Substitutions in a nanobody against a Succinivibrio chaperone

Our target was a type III secretion system chaperone from Succinivibrio, possibly just one domain of it: MNAQELIKELGSNLGLELEFSEEHTCALKFGEVTVFFEEYEDKLYLICELGSSVGKEDLFPHLLSENYLGRATANAVLSHDEIKSEFMLHLILQQNITYQQFERILDNFVYTAKKYKNKLTSENMTEIEHEDNLLQVAVLKA

The starting nanobody, numbered sequentially along its chain, was: QVQLQESGGGLVQPGGSLRLSCAASGTINSLKSAGWYRQAPGKERELVASILSSGLKNYAESVEGRFTISRDNVKNTLYLQMNSLKPEDTAMYYCRDRRTGSWGQGTQVTVSS

Predicted starting complex, target first:
Amino acid sequence: MNAQELIKELGSNLGLELEFSEEHTCALKFGEVTVFFEEYEDKLYLICELGSSVGKEDLFPHLLSENYLGRATANAVLSHDEIKSEFMLHLILQQNITYQQFERILDNFVYTAKKYKNKLTSENMTEIEHEDNLLQVAVLKA
Amino acid sequence: QVQLQESGGGLVQPGGSLRLSCAASGTINSLKSAGWYRQAPGKERELVASILSSGLKNYAESVEGRFTISRDNVKNTLYLQMNSLKPEDTAMYYCRDRRTGSWGQGTQVTVSS
């Protein structure tokens, strides 16, 4: 299914009429998490603002570590919007996925976004760290 | 065909709580994608809350933070927990199974002002 078809099916399953705006975007709220959907060059982007980065530049190395191999982020990408001073999460979806695959990916994205919103608003840096990736690298080399 | 039966409506004071239930009989996958709707006298039926097969939930802005949709897959039952009720919540409440398009007969909620 293409991005327009996926968004229409999501709306149908929610009992909403969803469609992209003239700017090729729409948004839905799932609890505390707002997911922005953007259609660009035949791809569907899932985008979420995770919170203010003001005074939190010391977290940037940890965010880079969280992105390593995509396992901690369920293949989503942590980033920084310098203009807005916001921590961001996004995921780029390829075309030709089923609605069931899309809904599963969306559920994982919302869960990941909630996890990072909580961790980035707390001052407990150890909760952002993940299991040692060296074990996974060692398995690949063996 | 799925058959839906709502219950748990009633008369309640402002600030009170009610829990609505919607029992489904019929197919195994009933209420996987489902929602609660309401209709006040002289108004159109409006969506209140939705739940997806994954468990993702979406709420109308007017009930966000006060109402909670949930599902018990073993009992094949959809719930709506309604807290901090206001007179404007007075309506007939319906559940819907979106896969089949089936509606229940409704349960009345009245919040006295």
């Amino acid at each position: 299914m293409n991005a327009q078809e996926l968004i229409k099916e999501l709306g149908s399953n929610l009992g909403l009429e969803l469609e992209f705006s003239e700017e090729h975007t729409c948004a839905l709220k799932f609890g505390e998490v707002t997911v922005f959907f953007e259609e660009y060059e035949d791809k569907l982007y899932l985008i979420c603002e995770l919170g203010s980065s003001v005074g939190k530049e010391d977290l940037f190395p940890h965010l880079l570590s969280e992105n390593y191999l995509g396992r901690a982020t369920a293949n989503a990408v942590l980033s920084h919007d310098e203009i807005k001073s916001e921590f961001m999460l996004h995921l780029i979806l390829q075309q030709n996925i089923t609605y069931q695959q899309f809904e599963r990916i969306l559920d994982n994205f919302v869960y990941t976004a909630k996890k990072y919103k909580n961790k980035l608003t707390s001052e407990n840096m150890t909760e952002i760290e993940h299991e040692d990736n060296l074990l996974q690298v060692a398995v690949l080399k063996a | 065909q799925v058959q839906l039966q709502e219950s748990g409506g009633g008369l309640v004071q402002p600030g009170g709580s009610l829990r609505l239930s919607c029992a489904a009989s019929g197919t195994i996958n009933s209420l996987k994608s489902a929602g609660w709707y309401r209709q006040a006298p002289g108004k159109e039926r409006e969506l209140v809350a939705s739940i997806l097969s994954s468990g993702l939930k979406n709420y109308a802005e007017s009930v966000e933070g006060r109402f909670t949709i949930s599902r018990d897959n073993v009992k094949n039952t959809l719930y709506l927990q309604m807290n901090s009720l206001k007179p404007e919540d007075t309506a007939m409440y319906y559940c819907r199974d979106r896969r089949t398009g089936s509606w229940g007969q409704g349960t009345q909620v009245t919040v006295s002002s």

All structures and effects on binding here are a model's presumably reasonable guesses, and none was measured.

We began in the nanobody's CDR2. Following S54T, the target was predicted to be bound far worse than by the starting design. The serine had hydrogen-bonded to target E103 through both backbone and side chain, and rested against D107. With threonine, the complex could not be modelled reliably, so the contacts could not tell us why an added methyl group cost so much. We kept the starting design.

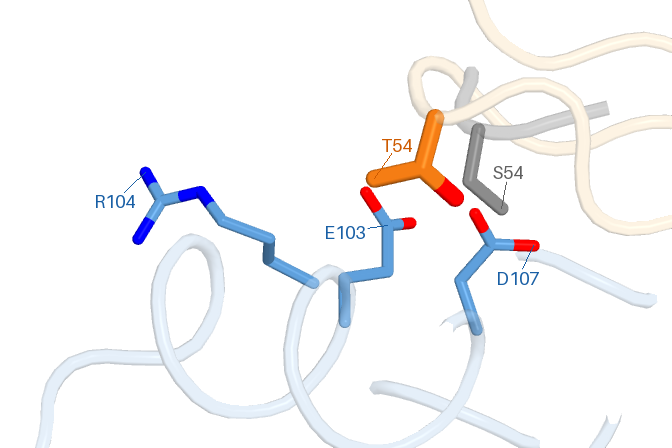
S54T beside target E103, R104 and D107, with the old side chain gray, the new one orange and target residues blue. The close-ups each come from a single predicted structure, whose polar contacts are dashed; some don't hold up in repeat predictions, and the text doesn't count them.

In the S33A variant, predicted recognition of the target was essentially intact. This CDR1 serine had hydrogen-bonded to the backbone of target N13, which alanine only grazed. The bond was apparently dispensable, but removing it gained nothing, and the serine stayed.

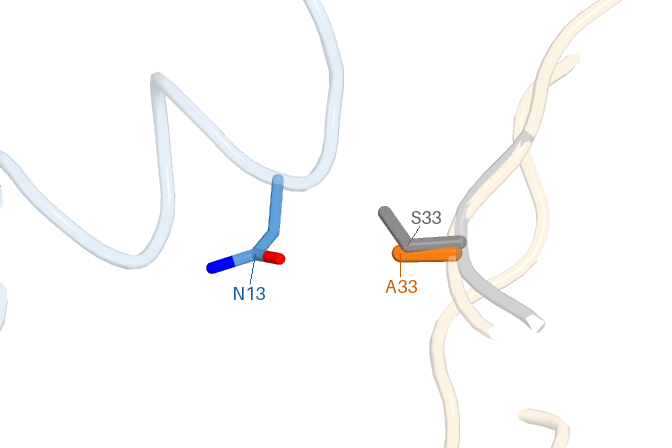
S33A next to target N13.

Incorporating L56V sharply reduced predicted affinity. This CDR2 leucine had lain against target F30, L106, D107 and V110, a mostly hydrophobic patch. The variant had no dependable placement on the target, though a shorter side chain would plausibly fill that patch less well.

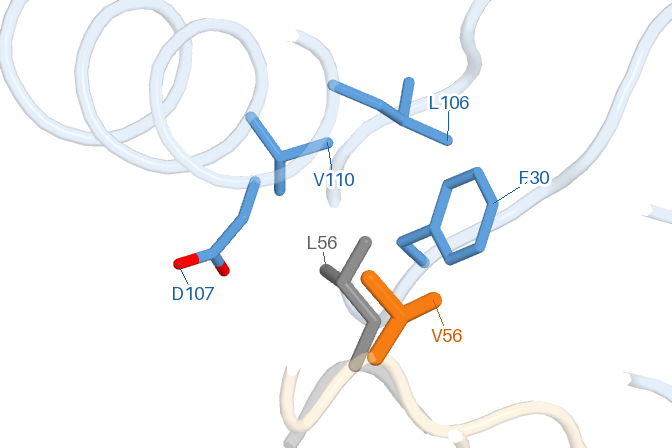
L56V, overlaid on the earlier pose, with target F30, L106, D107 and V110.

Introducing N58D greatly lowered predicted binding. The CDR2 asparagine had hydrogen-bonded to the backbone of target K29, and no trustworthy complex emerged with aspartate. The two are nearly the same shape, so the new negative charge, close to the target's leucines, was a possible culprit.

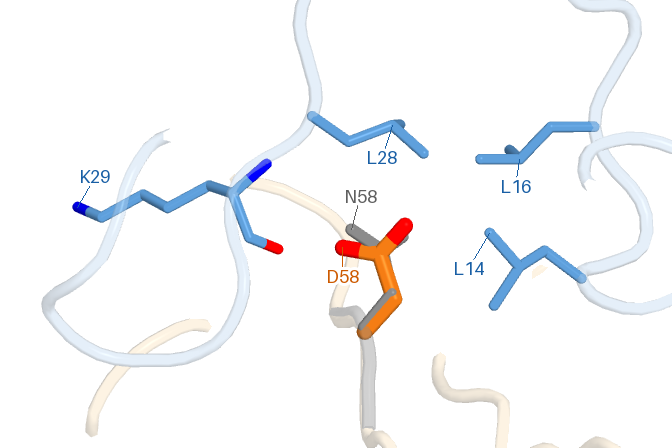
N58D, overlaid on the earlier pose, with target L14, L16, L28 and K29.

Following S54A, the target was expected to be bound far more weakly. Alanine lacks the hydroxyl that serine had offered to target E103. That loss may have mattered, but the variant's position was too uncertain to confirm it.

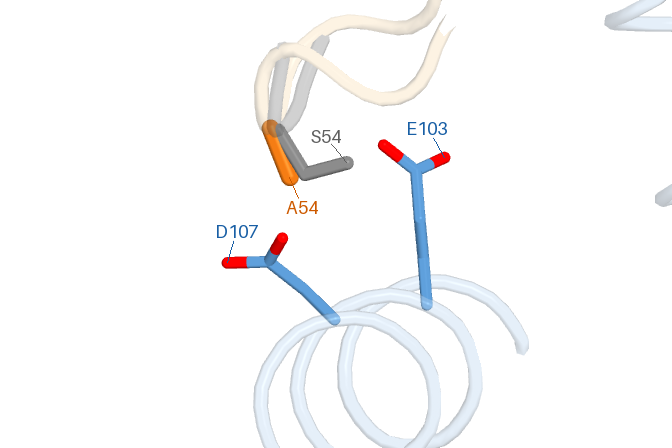
S54A, overlaid on the earlier pose, with target E103 and D107.

In the S33N + S54R + L56F variant, predicted recognition was much poorer. These substitutions put larger side chains opposite target N13, E103 and the F30 patch. No credible complex resulted, and we could not assign the blame among them. The starting nanobody remained the best design so far.

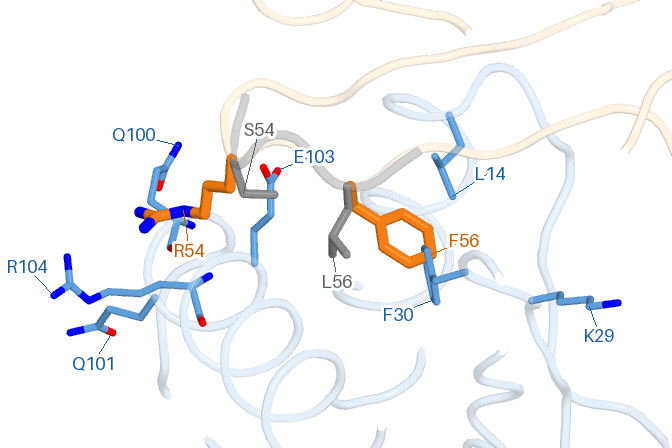
S54R + L56F, overlaid on the earlier pose, with target L14, K29, F30, Q100, Q101, E103 and R104.

Round seven took us to CDR3, where incorporating R98N strongly boosted predicted affinity. Arginine had hydrogen-bonded to the backbone of target N13 and L14, touching both and G15. Asparagine met only N13, keeping that backbone bond. Meanwhile, the nanobody's S33 moved its hydrogen bond from the backbone of N13 to the side chain and settled against it, while framework L47 lost touch with target G15. So why would a smaller footprint help? Perhaps a compact, neutral residue suited this spot better than a long, charged one. R98N was carried forward.

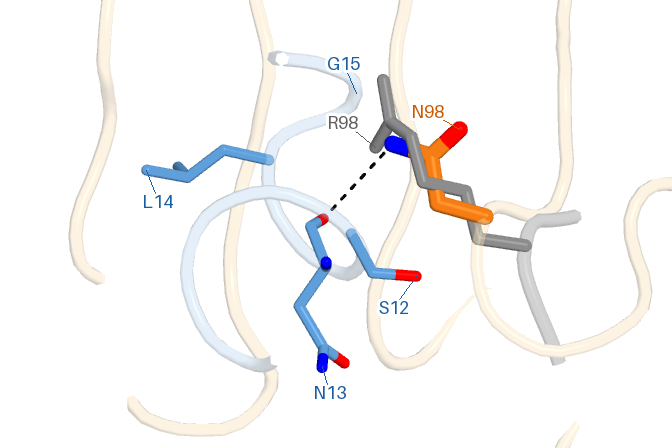
R98N with target S12, N13, L14 and G15.

Introducing L56F on that background lowered predicted binding substantially. Phenylalanine kept the leucine's partners and also reached target L135, but the nanobody shifted. Its L47 regained target G15, while its N58 lost the bond to the K29 backbone. The ring seemed to fit only by displacing the binder, and we kept leucine.

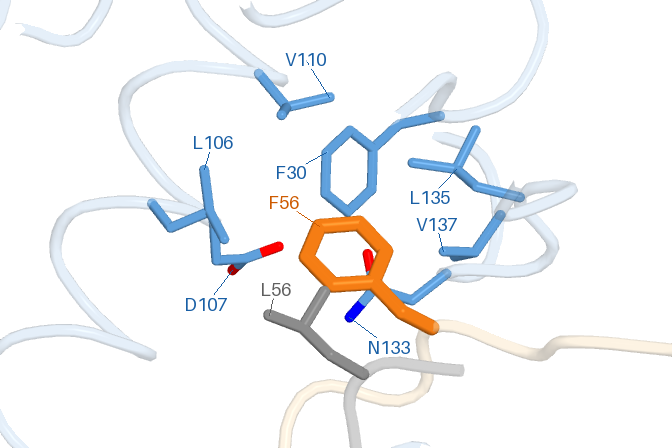
L56F with target F30, L106, D107, V110, N133, L135 and V137.

Following L52I, in CDR2, the target was predicted to be bound about as well as by the best design so far. Both isomers sat against target N13, L14 and E103, suggesting that the position of the branch mattered little here. L52 stayed.

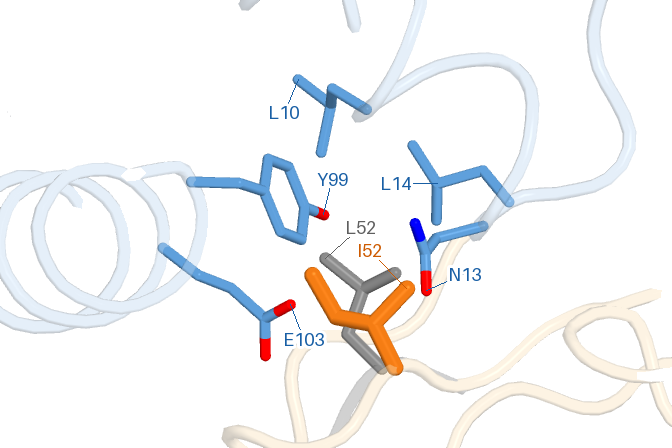
L52I with target L10, N13, L14, Y99 and E103.

Round ten returned to S54T, now alongside N98, and in this variant predicted recognition was better. Threonine preserved the serine's hydrogen bonds to target E103 and its contact with D107, and the neighboring nanobody residue S53 gained a hydrogen bond to E103. Recall that the same substitution had fared very badly in round one. Possibly N98 steadied the complex enough for threonine to help. We adopted T54.

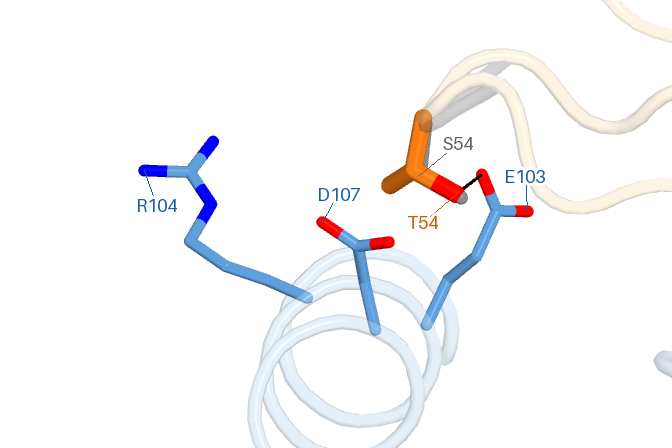
S54T with target E103, R104 and D107.

Incorporating T54W reduced predicted affinity. Tryptophan kept the backbone bond to target E103, still touched D107 and extended to R104, but the side-chain bond to E103 was gone. Extra surface apparently did not make up for a well-placed hydroxyl, so threonine remained.

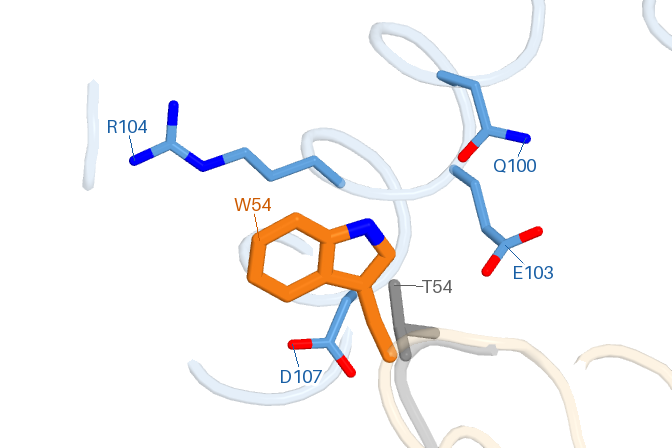
T54W with target Q100, E103, R104 and D107.

Introducing S33Y + N58Y + N98Q raised predicted binding. On the nanobody, Y33 gave up the serine's hydrogen bond to target N13, but lay against N13, Y99 and E103 and hydrogen-bonded to E103. Y58 traded the K29 backbone bond for hydrophobic contact with target L16. Q98 still touched N13, without the backbone bond, and L56 lost contact with target D107. The aromatic rings may have paid for the lost bonds, though this round could not separate the contributions. All three substitutions went into the best design so far.

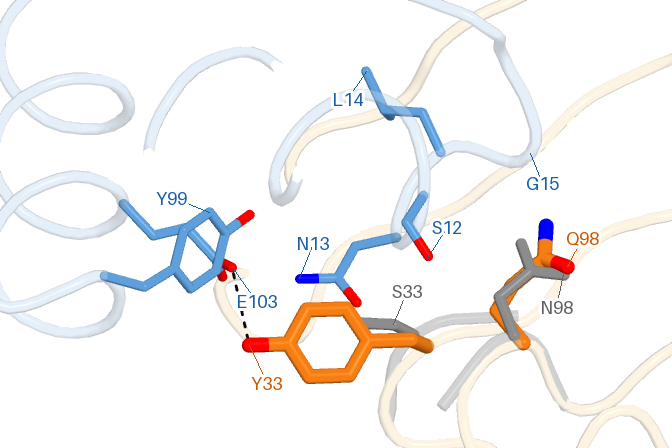
S33Y + N98Q with target S12, N13, L14, G15, Y99 and E103.

Following L56V on this new background, the target was predicted to be bound far worse. Leucine had touched target F30, L106 and V110, whereas valine met only F30 and D107. Losing L106 and V110 supported the idea that valine was too short for the patch, and it was dropped.

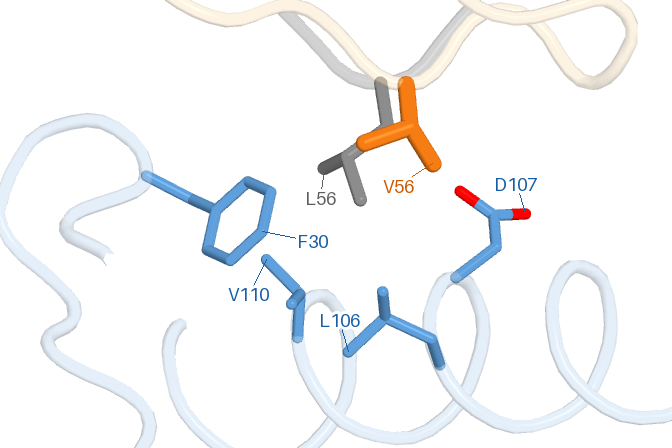
L56V with target F30, L106, D107 and V110.

In the S50T variant, predicted recognition was intact. Like the CDR2 serine it replaced, threonine nestled against target L14 and hydrogen-bonded to its backbone. The nanobody's L56 picked up target D107 and its Y58 picked up L14, with no clear benefit. Either small hydroxyl residue seemed to serve, and S50 was retained.

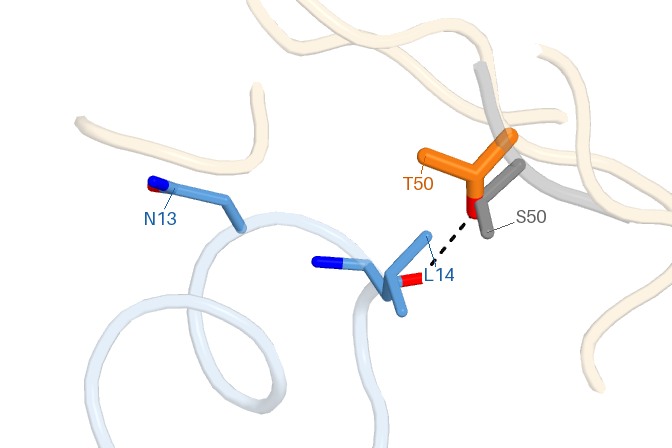
S50T with target N13 and L14.

Incorporating Q98N did not appreciably alter predicted affinity. Glutamine had rested against target N13, while asparagine hydrogen-bonded to its backbone instead. Q98 stayed, but this reversal suggested that the gain in round twelve had come from one or both tyrosines.

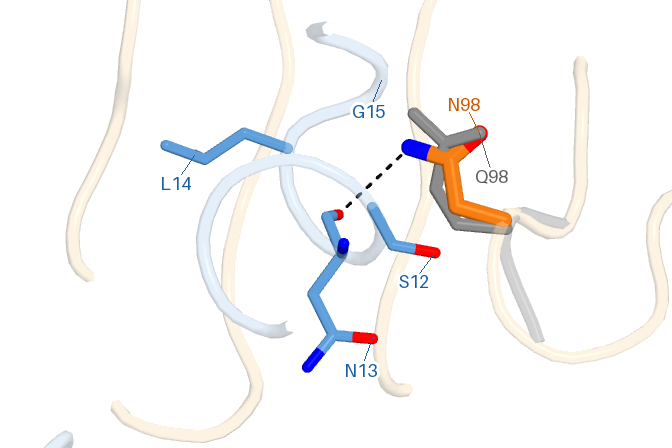
Q98N with target S12, N13, L14 and G15.

Introducing Y58W left predicted binding about the same. Both rings lay against target L16, and the nanobody's L52 gained a contact with target L10. The site appeared to accept either aromatic residue without rewarding the larger one, so we kept tyrosine.

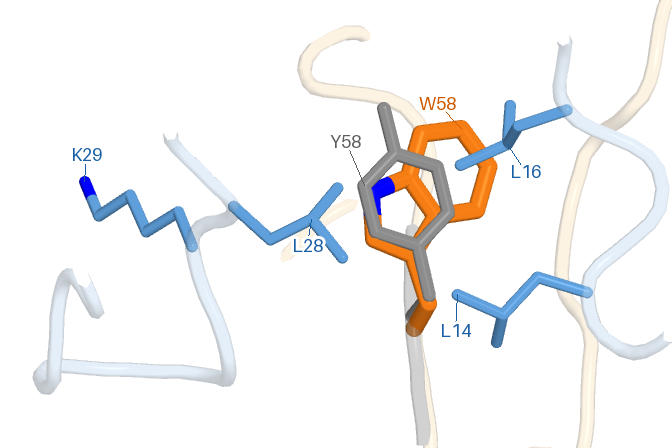
Y58W with target L14, L16, L28 and K29.

Following L56Y, the target was predicted to be bound worse than by the best design so far. Tyrosine kept target F30 and V110, reached L135 and V137, and hydrogen-bonded to D107, but lost L106. The nanobody shifted, and its K57 formed a backbone-to-backbone bond with target V137. As with phenylalanine, the new contacts seemed not to compensate for disturbing the fit, and leucine stayed.

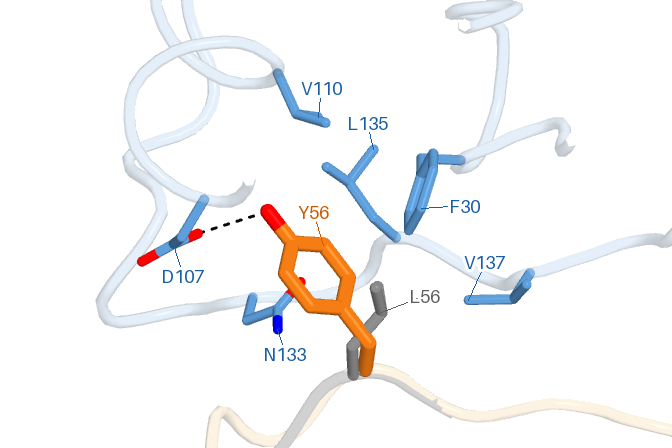
L56Y, with the earlier binder overlaid on the new pose, beside target F30, D107, V110, N133, L135 and V137.

The best design overall came from round twelve and differed from the start by S33Y + S54T + N58Y + R98Q. It had a confidently modelled interface and far better predicted binding than the starting nanobody: QVQLQESGGGLVQPGGSLRLSCAASGTINSLKYAGWYRQAPGKERELVASILSTGLKYYAESVEGRFTISRDNVKNTLYLQMNSLKPEDTAMYYCRDQRTGSWGQGTQVTVSS

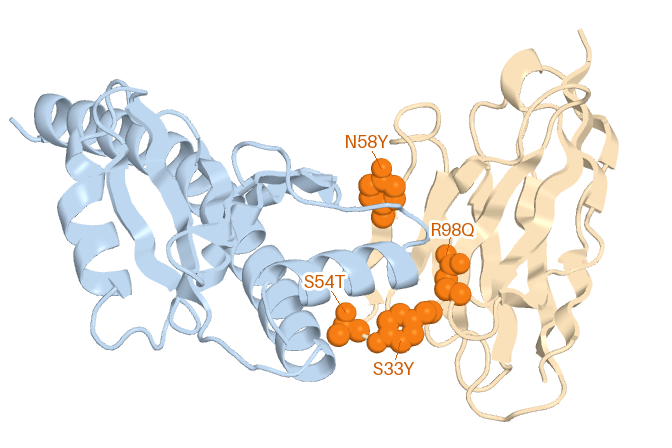
The final complex, with the target pale blue, the nanobody pale orange and the substituted side chains as orange spheres.

So what did this target want from a binder? Above all, the predictions favored leucine at nanobody position 56, against target F30, L106 and V110. Around target E103 they favored hydrogen bonds, from the backbone at 53 and a small hydroxyl residue at 54, where threonine was preferable only after R98 had been replaced. Near target N13 they favored a neutral amide at 98, either asparagine or glutamine.

Tyrosines at 33 and 58, reaching target E103 and L16 respectively, were favored as a pair, and tryptophan served equally at 58. Against target L14, serine or threonine suited 50, and leucine or isoleucine suited 52. The final model also had nanobody L47 against target G15 and L16, and R99 forming a salt bridge with target E9 and a hydrogen bond to N13, though neither position was varied.

The predictions argued against valine or aromatic rings at 56, alanine or tryptophan at 54, aspartate at 58 and arginine at 98. Throughout, they favored side chains that fitted their site over those that simply touched more of the target.